# Side-chain replacements in a minibinder against N5-carboxyaminoimidazole ribonucleotide mutase

A loop leucine stood out at the target site on N5-carboxyaminoimidazole ribonucleotide mutase, where it met both a strand and a helix of a 64-residue minibinder. All structures and binding changes described here were computed, not measured in the laboratory.

Target sequence: MKCRGRVAIVIGSRSDLEYAERAEKVLREAGVETEVRVLSAHRDPEALDQYIEENDGEIDVYVAMAGLSAALPGYIASRTDKPVIGVPIPAGPLRGVDALLSIVQMPRGIPVAGVGIGAAENAALLALRILRVAGKCNG

Starting binder sequence: SKYQSPDAYHNEIEATELKDGSYKLEAEQLTKKPENNQTIKKGIYATKDDLIAAIFEVVELIRQ

The two are predicted to dock like this:
């Protein structure tokens, strides 16, 4: 299956690059324009806001990966009407269960779709399914 | 639910292990104006079982 479109992978820390690269590989193998950005909702809120403002019109799906407090997916979802897929990263004593809960227990009106802890490839596959429903995929 | 702020963008649930082996839970509703953030629950728990029970309470408090 080949798709067109643009997916933004956003991570809050370079320590999460390995997960981002796994998702990036799946998307690029399908032909999707893919970028990885390191932008923290806590440390880089102005840069993250500007990135979304400048690129949101051309991005089809955001994939956001975060551990611990896991605020990044919700932050993005509050600033766009584009789909946001959250990937909880395993960290801390609960090994990402708290991140998973933070990602999926969103306030009403700001939806985030979560995948399993560390399930970077499934986030990419879900993004491809969204593109397929949008008519952007062959076959 | 008491945690229904119209400016809310995130329900933070964060667990950390302290140096003495106990567990710290910080659960907070974050809003676009940080001065309006709301504590859902904060606590220190001696065991992982107590931490997990506190997390279940947090989830119940924030469900619609």

That leucine, target L94, touched binder A15, K48, L51 and I55. The binder's first strand ran across the site, with the backbones of I13 and A15 hydrogen-bonded to target S102 and D98, respectively. Each variant carried binder replacements made on the running best, initially the starting design.

## 1. E17->D and L51->K

The predicted effect of E17->D and L51->K was a large drop in target engagement. Binder E17 had only grazed target P93, whereas L51 had rested against target L94. The variant could not be placed reliably. A charge beside that leucine was the likelier cause, although the replacements were not tested separately.

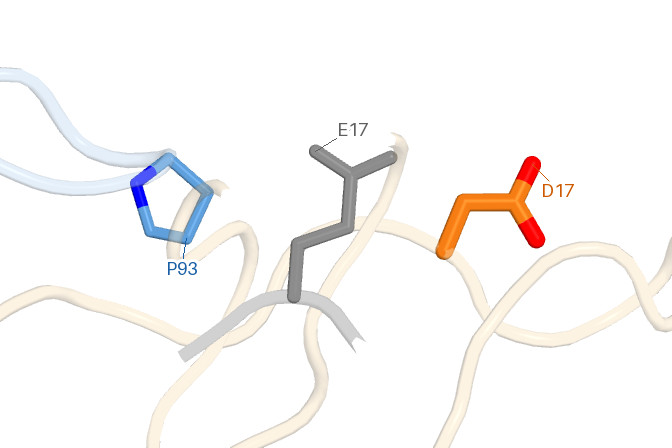
Binder E17->D near target P93, overlaid on the earlier pose, with the old side chain gray, the new one orange and the target blue. Here and below, any dashes link polar atoms that lie close in one sampled model; the text follows the consensus of the predictions, so the two can differ.

## 2. H10->I and I13->Y

For the binder carrying H10->I and I13->Y, modelled association was strongly disfavored relative to the running best. Binder H10 had hydrogen-bonded to the target S69 backbone and touched A71 and S102, while I13 lay against target L101. No dependable pose emerged. Isoleucine lacks a polar side chain, and tyrosine may have crowded the strand.

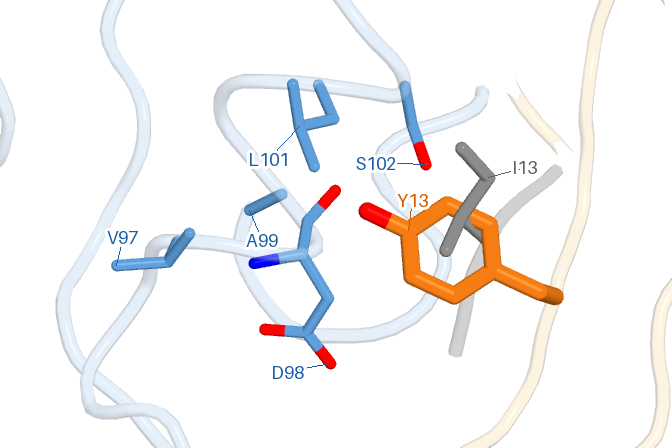
Binder I13->Y overlaid on the earlier pose, with target D98, L101 and S102.

## 3. H10->S and T16->S

With H10->S and T16->S in place, predicted binding was far weaker than for the running best. The binder's position became uncertain. Because T16 had only brushed target P93, a plausible explanation was that serine was too short to replace histidine against target A71 and S102.

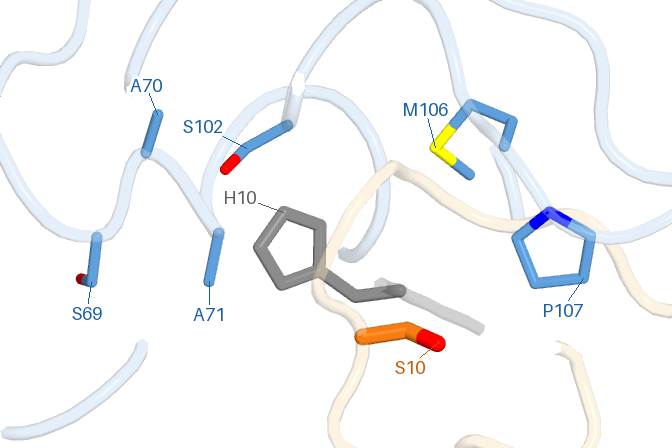
Binder H10->S overlaid on the earlier pose, with target S69, A71 and S102.

## 4. A15->Y and R63->Y

The A15->Y, R63->Y variant was predicted to lose much of its affinity. Binder A15 had sat against target L94, whereas R63 scarcely reached target Q105. No reliable complex resulted, perhaps because a ring at position 15 could not fit where the backbone approached target D98.

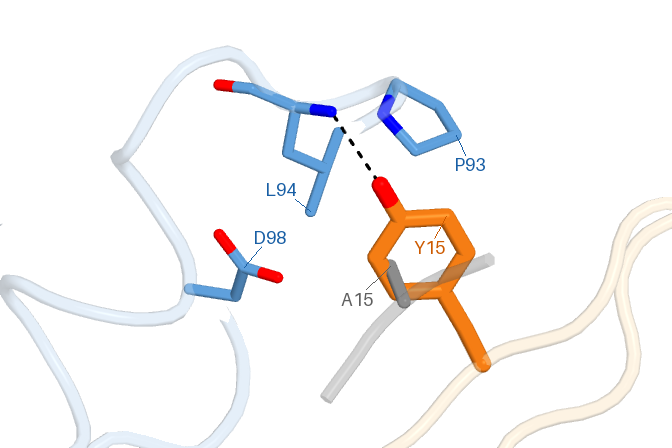
Binder A15->Y with target P93, L94 and D98.

## 5. A8->Y and K32->N

After A8->Y and K32->N, computed binding was reduced. Both positions lay in binder loops, A8 against target P107 and K32 marginally touching target S78. Tyrosine may have been too bulky beside the proline, but the new pose was too uncertain to tell.

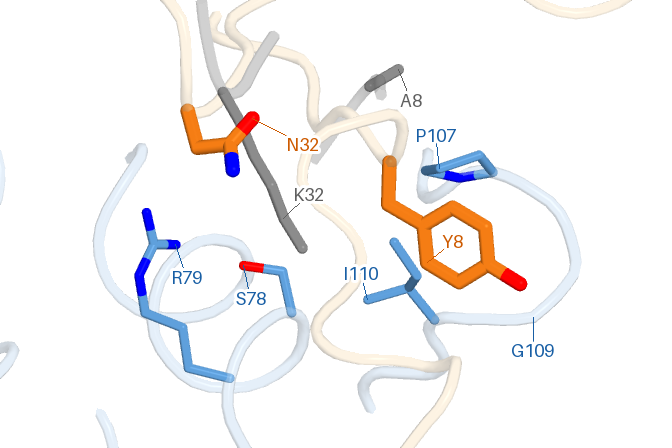
Binder A8->Y and K32->N with target S78, P107 and I110.

## 6. I13->N and L30->F

The modelled interaction of the I13->N, L30->F variant lost considerable strength against the running best. Binder L30, on the second strand, had made no lasting target contact. The variant found no settled placement, plausibly because polar asparagine was a poor substitute for isoleucine against target L101.

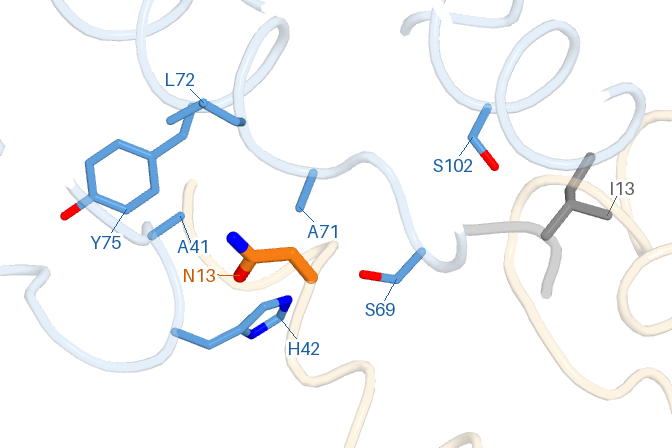
Binder I13->N overlaid on the earlier pose, with target H42, S69, A71 and S102.

## 7. A8->L and L30->V

The effect of A8->L and L30->V was to reduce predicted engagement. The new contacts could not be assigned. Another enlargement of binder A8 suggested limited room beside target P107, although L30->V could also have disturbed the binder's fold.

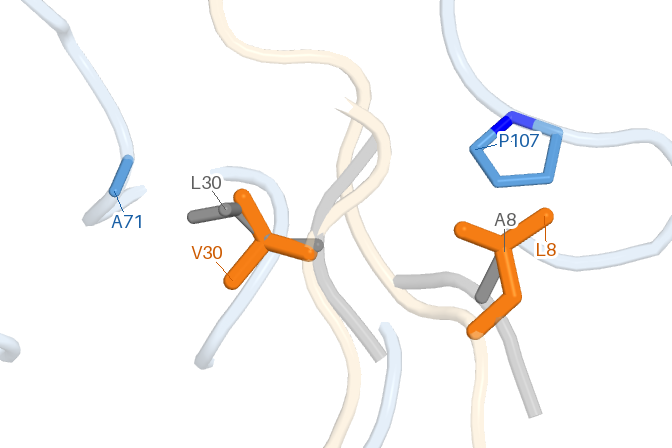
Binder A8->L and L30->V with target A71 and P107.

## 8. E14->D and A15->M

For the binder carrying E14->D and A15->M, predicted association was heavily disfavored. Binder E14 had lain along target L68 and S69, and no trustworthy pose remained. Aspartate may have fallen short of that surface, while methionine may have overfilled the space beside target L94.

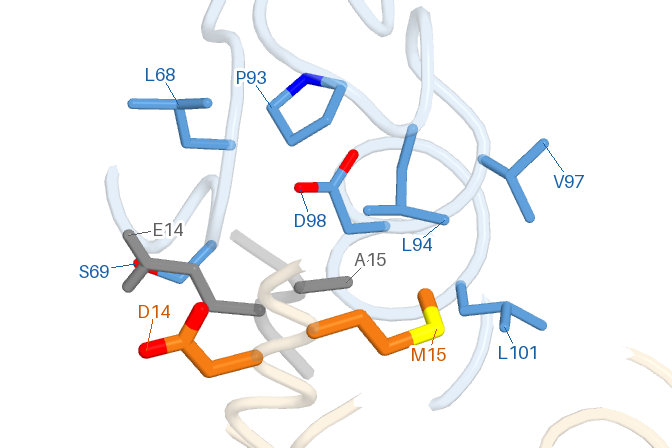
Binder E14->D and A15->M with target L68, S69, L94 and D98.

## 9. N11->T and Q64->W

With N11->T and Q64->W in place, computed binding was weaker than for the running best. Binder position 11 lost its hydrogen bond to the target Q105 backbone and its contact with P107. The terminal tryptophan traded a hydrogen bond with target R108 for one to the M106 backbone, and leaned on M106 and P107. Binder A8 left target P107, H10 shifted its bond from target S69 to A70, and Y9 reached target S78. The new contacts apparently did not repay the losses.

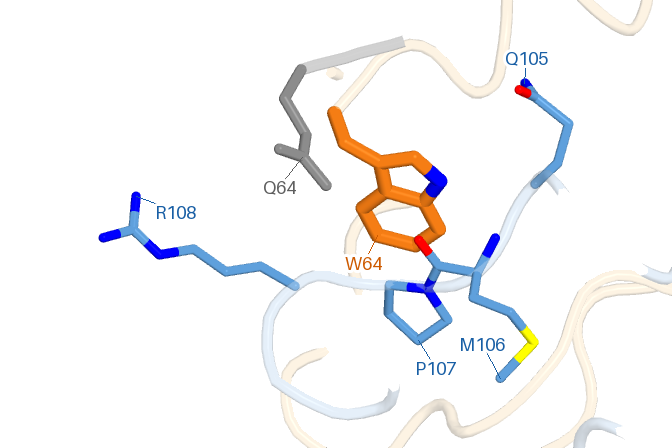
Binder Q64->W with target M106, P107 and R108.

## 10. H10->N and K48->L

The H10->N, K48->L variant gained predicted affinity and became the running best. Binder N10 stayed against target A71 and hydrogen-bonded to the backbone of S102 instead of S69. In the helix, L48 gave up lysine's bond to the target P93 backbone and only skimmed L94. Binder E12 and E14 gained hydrogen bonds to target H42 and S69, respectively, and T16 met target L68. The strand seemed to have seated better, though neither replacement could be credited alone.

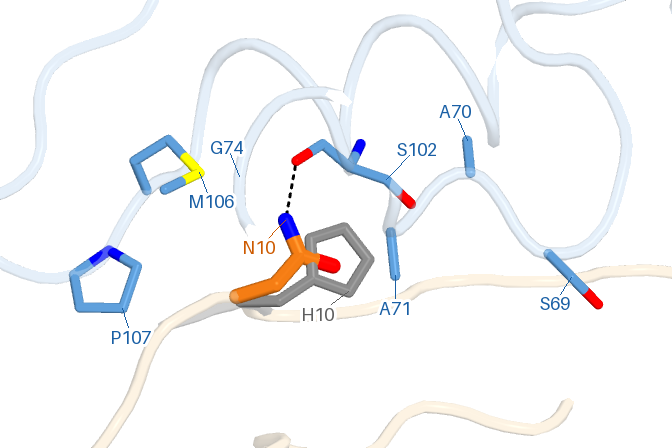
Binder H10->N with target S69, A71 and S102.

## 11. E12->V and I13->N

After E12->V and I13->N, predicted binding was sharply reduced. No reliable arrangement was found. Valine could not reproduce the hydrogen bond from binder E12 to target H42, and asparagine again removed a hydrophobic partner of target L101, so either could have contributed.

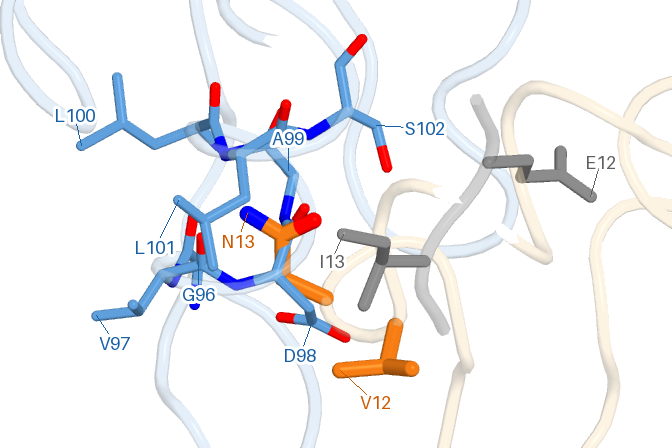
Binder E12->V and I13->N overlaid on the earlier pose, with target D98, L101 and S102.

## 12. E14->W and V59->H

The computed interaction of the E14->W, V59->H variant lost a great deal of strength. Binder W14 still covered target L68 and S69 but lacked glutamate's hydrogen bond. In the helix, H59 exchanged nonpolar contact with target L101 for a hydrogen bond to Q105. Those losses may have outweighed the gains, which included binder Y9 touching target S78 and E12 bonding to target S69.

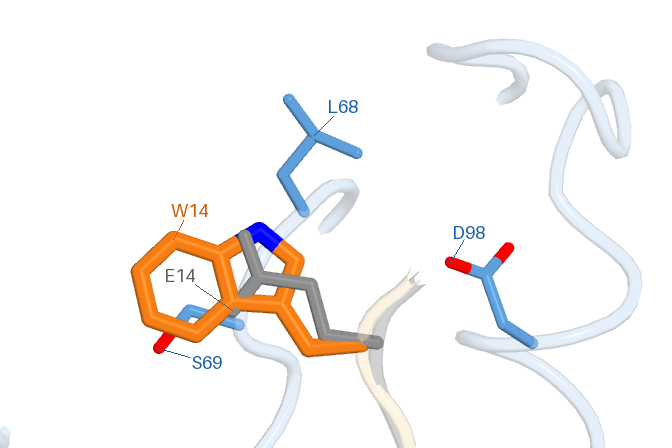
Binder E14->W with target L68, S69 and D98.

## 13. Q4->E and N11->Y

Q4->E and N11->Y left predicted engagement comparable to the running best and were not kept. Binder loop position 4 lost a faint contact with target R108. Y11 spread over target Q105, M106 and P107 instead of bonding to the Q105 backbone, and binder N10 lost its bond to target S102. The ring's broader contact may have offset the missing hydrogen bonds.

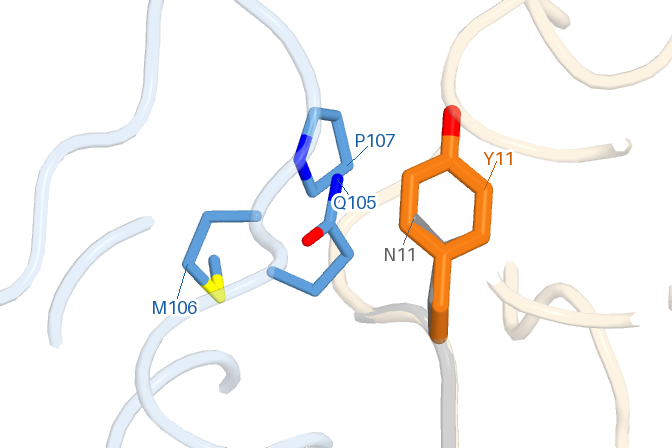
Binder N11->Y with target Q105, M106 and P107.

## 14. K41->L and R63->L

For the binder carrying K41->L and R63->L, modelled association was favored, and this variant became the running best. Binder position 41, on the third strand, had no persistent target contact before or after, and L63 in the helix gained only a glancing one with target Q105. The contacts did not explain the improvement.

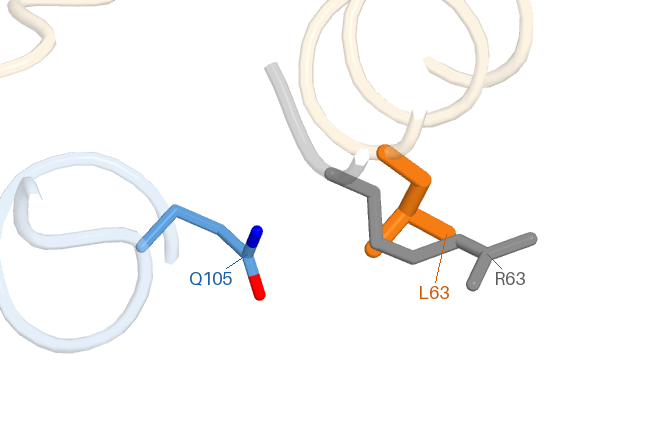
Binder R63->L with target Q105.

## 15. N11->T and I52->Y

With N11->T and I52->Y in place, predicted binding was much weaker than for the running best. Binder T11 kept the bond to the target Q105 backbone. Y52 pressed on target L94, which isoleucine had hardly reached, while binder V59 lost contact with target L101. The larger ring may have displaced the helix, although N11->T had also appeared in an earlier setback.

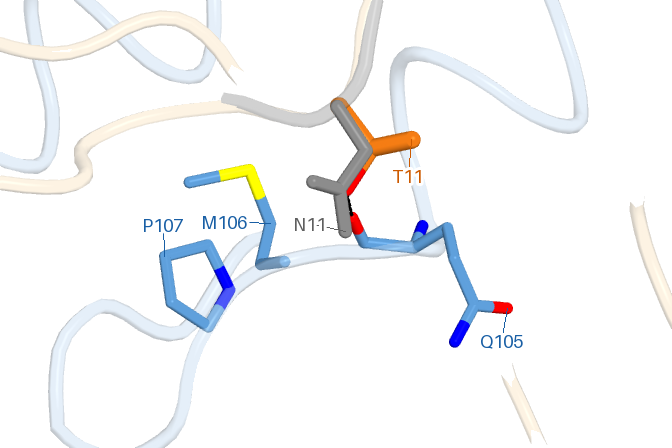
Binder N11->T with target Q105, M106 and P107.

## 16. E12->P and Y23->Q

The E12->P, Y23->Q variant suffered a large loss of predicted affinity. Binder E12 had bonded to target H42 and touched S69 and A71, while Y23, on the second strand, lay against target P93. The new pose was unresolved. Proline tends to disrupt strands and glutamine offers no aromatic face, so both were plausible causes.

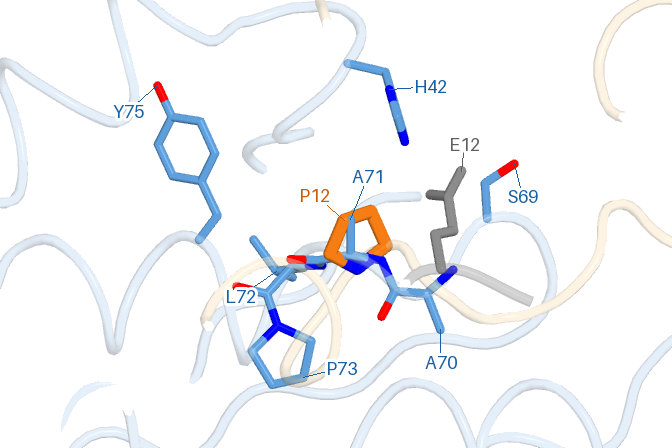
Binder E12->P overlaid on the earlier pose, with target H42, S69 and A71.

## 17. A15->N and I62->D

After A15->N and I62->D, modelled binding was greatly reduced. The binder could not be positioned with confidence. Asparagine probably suited target L94 less well than alanine had. Binder I62 had only lightly touched target Q105, but aspartate there could have destabilized the helix.

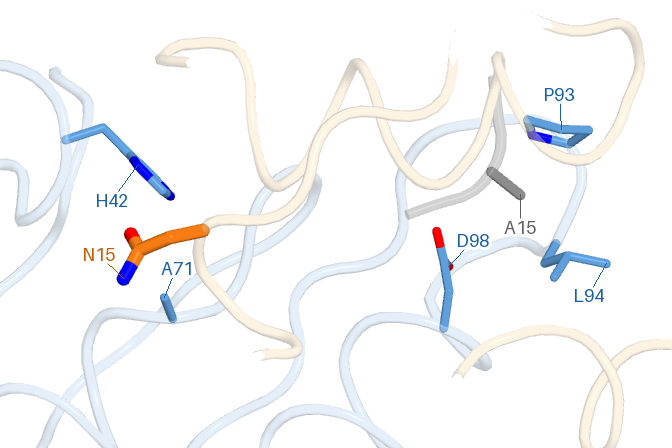
Binder A15->N overlaid on the earlier pose, with target P93, L94 and D98.

## 18. E12->L and Y23->V

The predicted interaction of the E12->L, Y23->V variant lost much of its strength. No clear binding mode remained. Both residues are compatible with strands, which suggested that the bond to target H42, the ring against target P93, or both mattered in themselves.

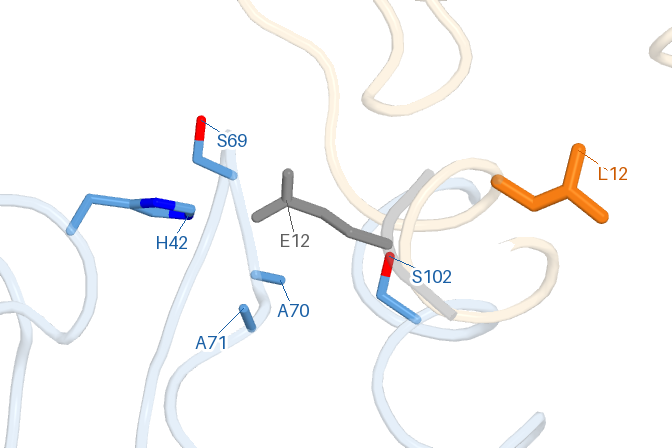
Binder E12->L overlaid on the earlier pose, with target H42, S69 and A71.

## 19. N11->S and T16->W

The computed effect of N11->S and T16->W was a steep fall in engagement. The complex was poorly defined. Serine may have missed the target Q105 backbone that binder N11 had reached, and tryptophan may have been too large where T16 had met target L68.

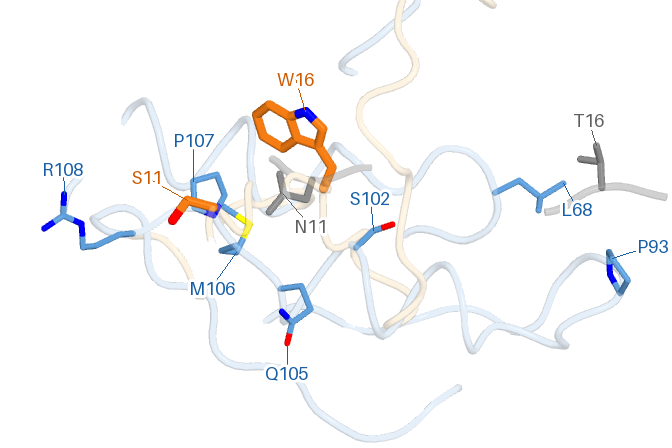
Binder N11->S and T16->W overlaid on the earlier pose, with target L68, P93, Q105 and P107.

## The final design and what the target favored

The best design overall was variant 14, which carried H10->N, K41->L, K48->L and R63->L. It had a confidently modelled interface and was predicted to bind far better than the starting design.

Final binder sequence: SKYQSPDAYNNEIEATELKDGSYKLEAEQLTKKPENNQTILKGIYATLDDLIAAIFEVVELILQ

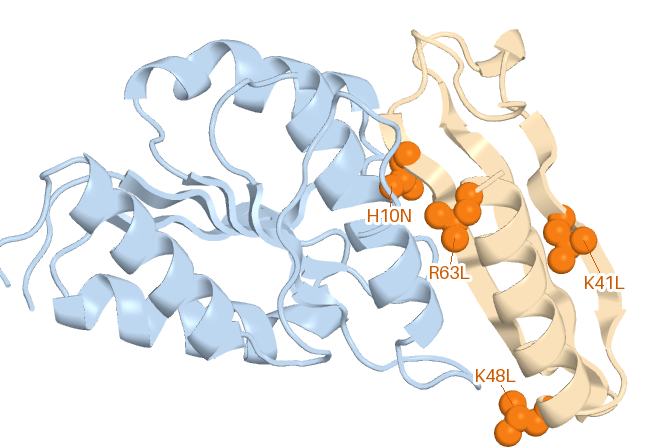
The final complex, with the target pale blue, the binder pale orange and the side chains that differ from the start shown as orange spheres.

The predictions favored a binder whose first strand lay closely along the site, although paired replacements left each positional preference an inference. The favored polar contacts were binder N10 to the target S102 backbone, E12 to target H42 and E14 to target S69. Binder position 11 accommodated asparagine or tyrosine beside target Q105. Hydrophobic I13 suited target L101 and small A15 suited target L94, with both backbones hydrogen-bonded to the target.

Around the strand, the predictions favored aliphatic helix residues, with binder L51 and I55 on target L94 and V59 on target L101. Aromatic binder Y23 and Y9 met target P93 and Y75, respectively, though Y9 and I55 were never varied. Leucines at binder positions 41, 48 and 63 accompanied the gains while making little or no target contact.

The predictions disfavored variants with added bulk at binder positions 8, 13, 15, 16 or 52, or with polar or charged side chains at 13, 51 or 59. They likewise disfavored those with isoleucine or serine at 10, serine or threonine at 11, or loss of E12, E14 or Y23.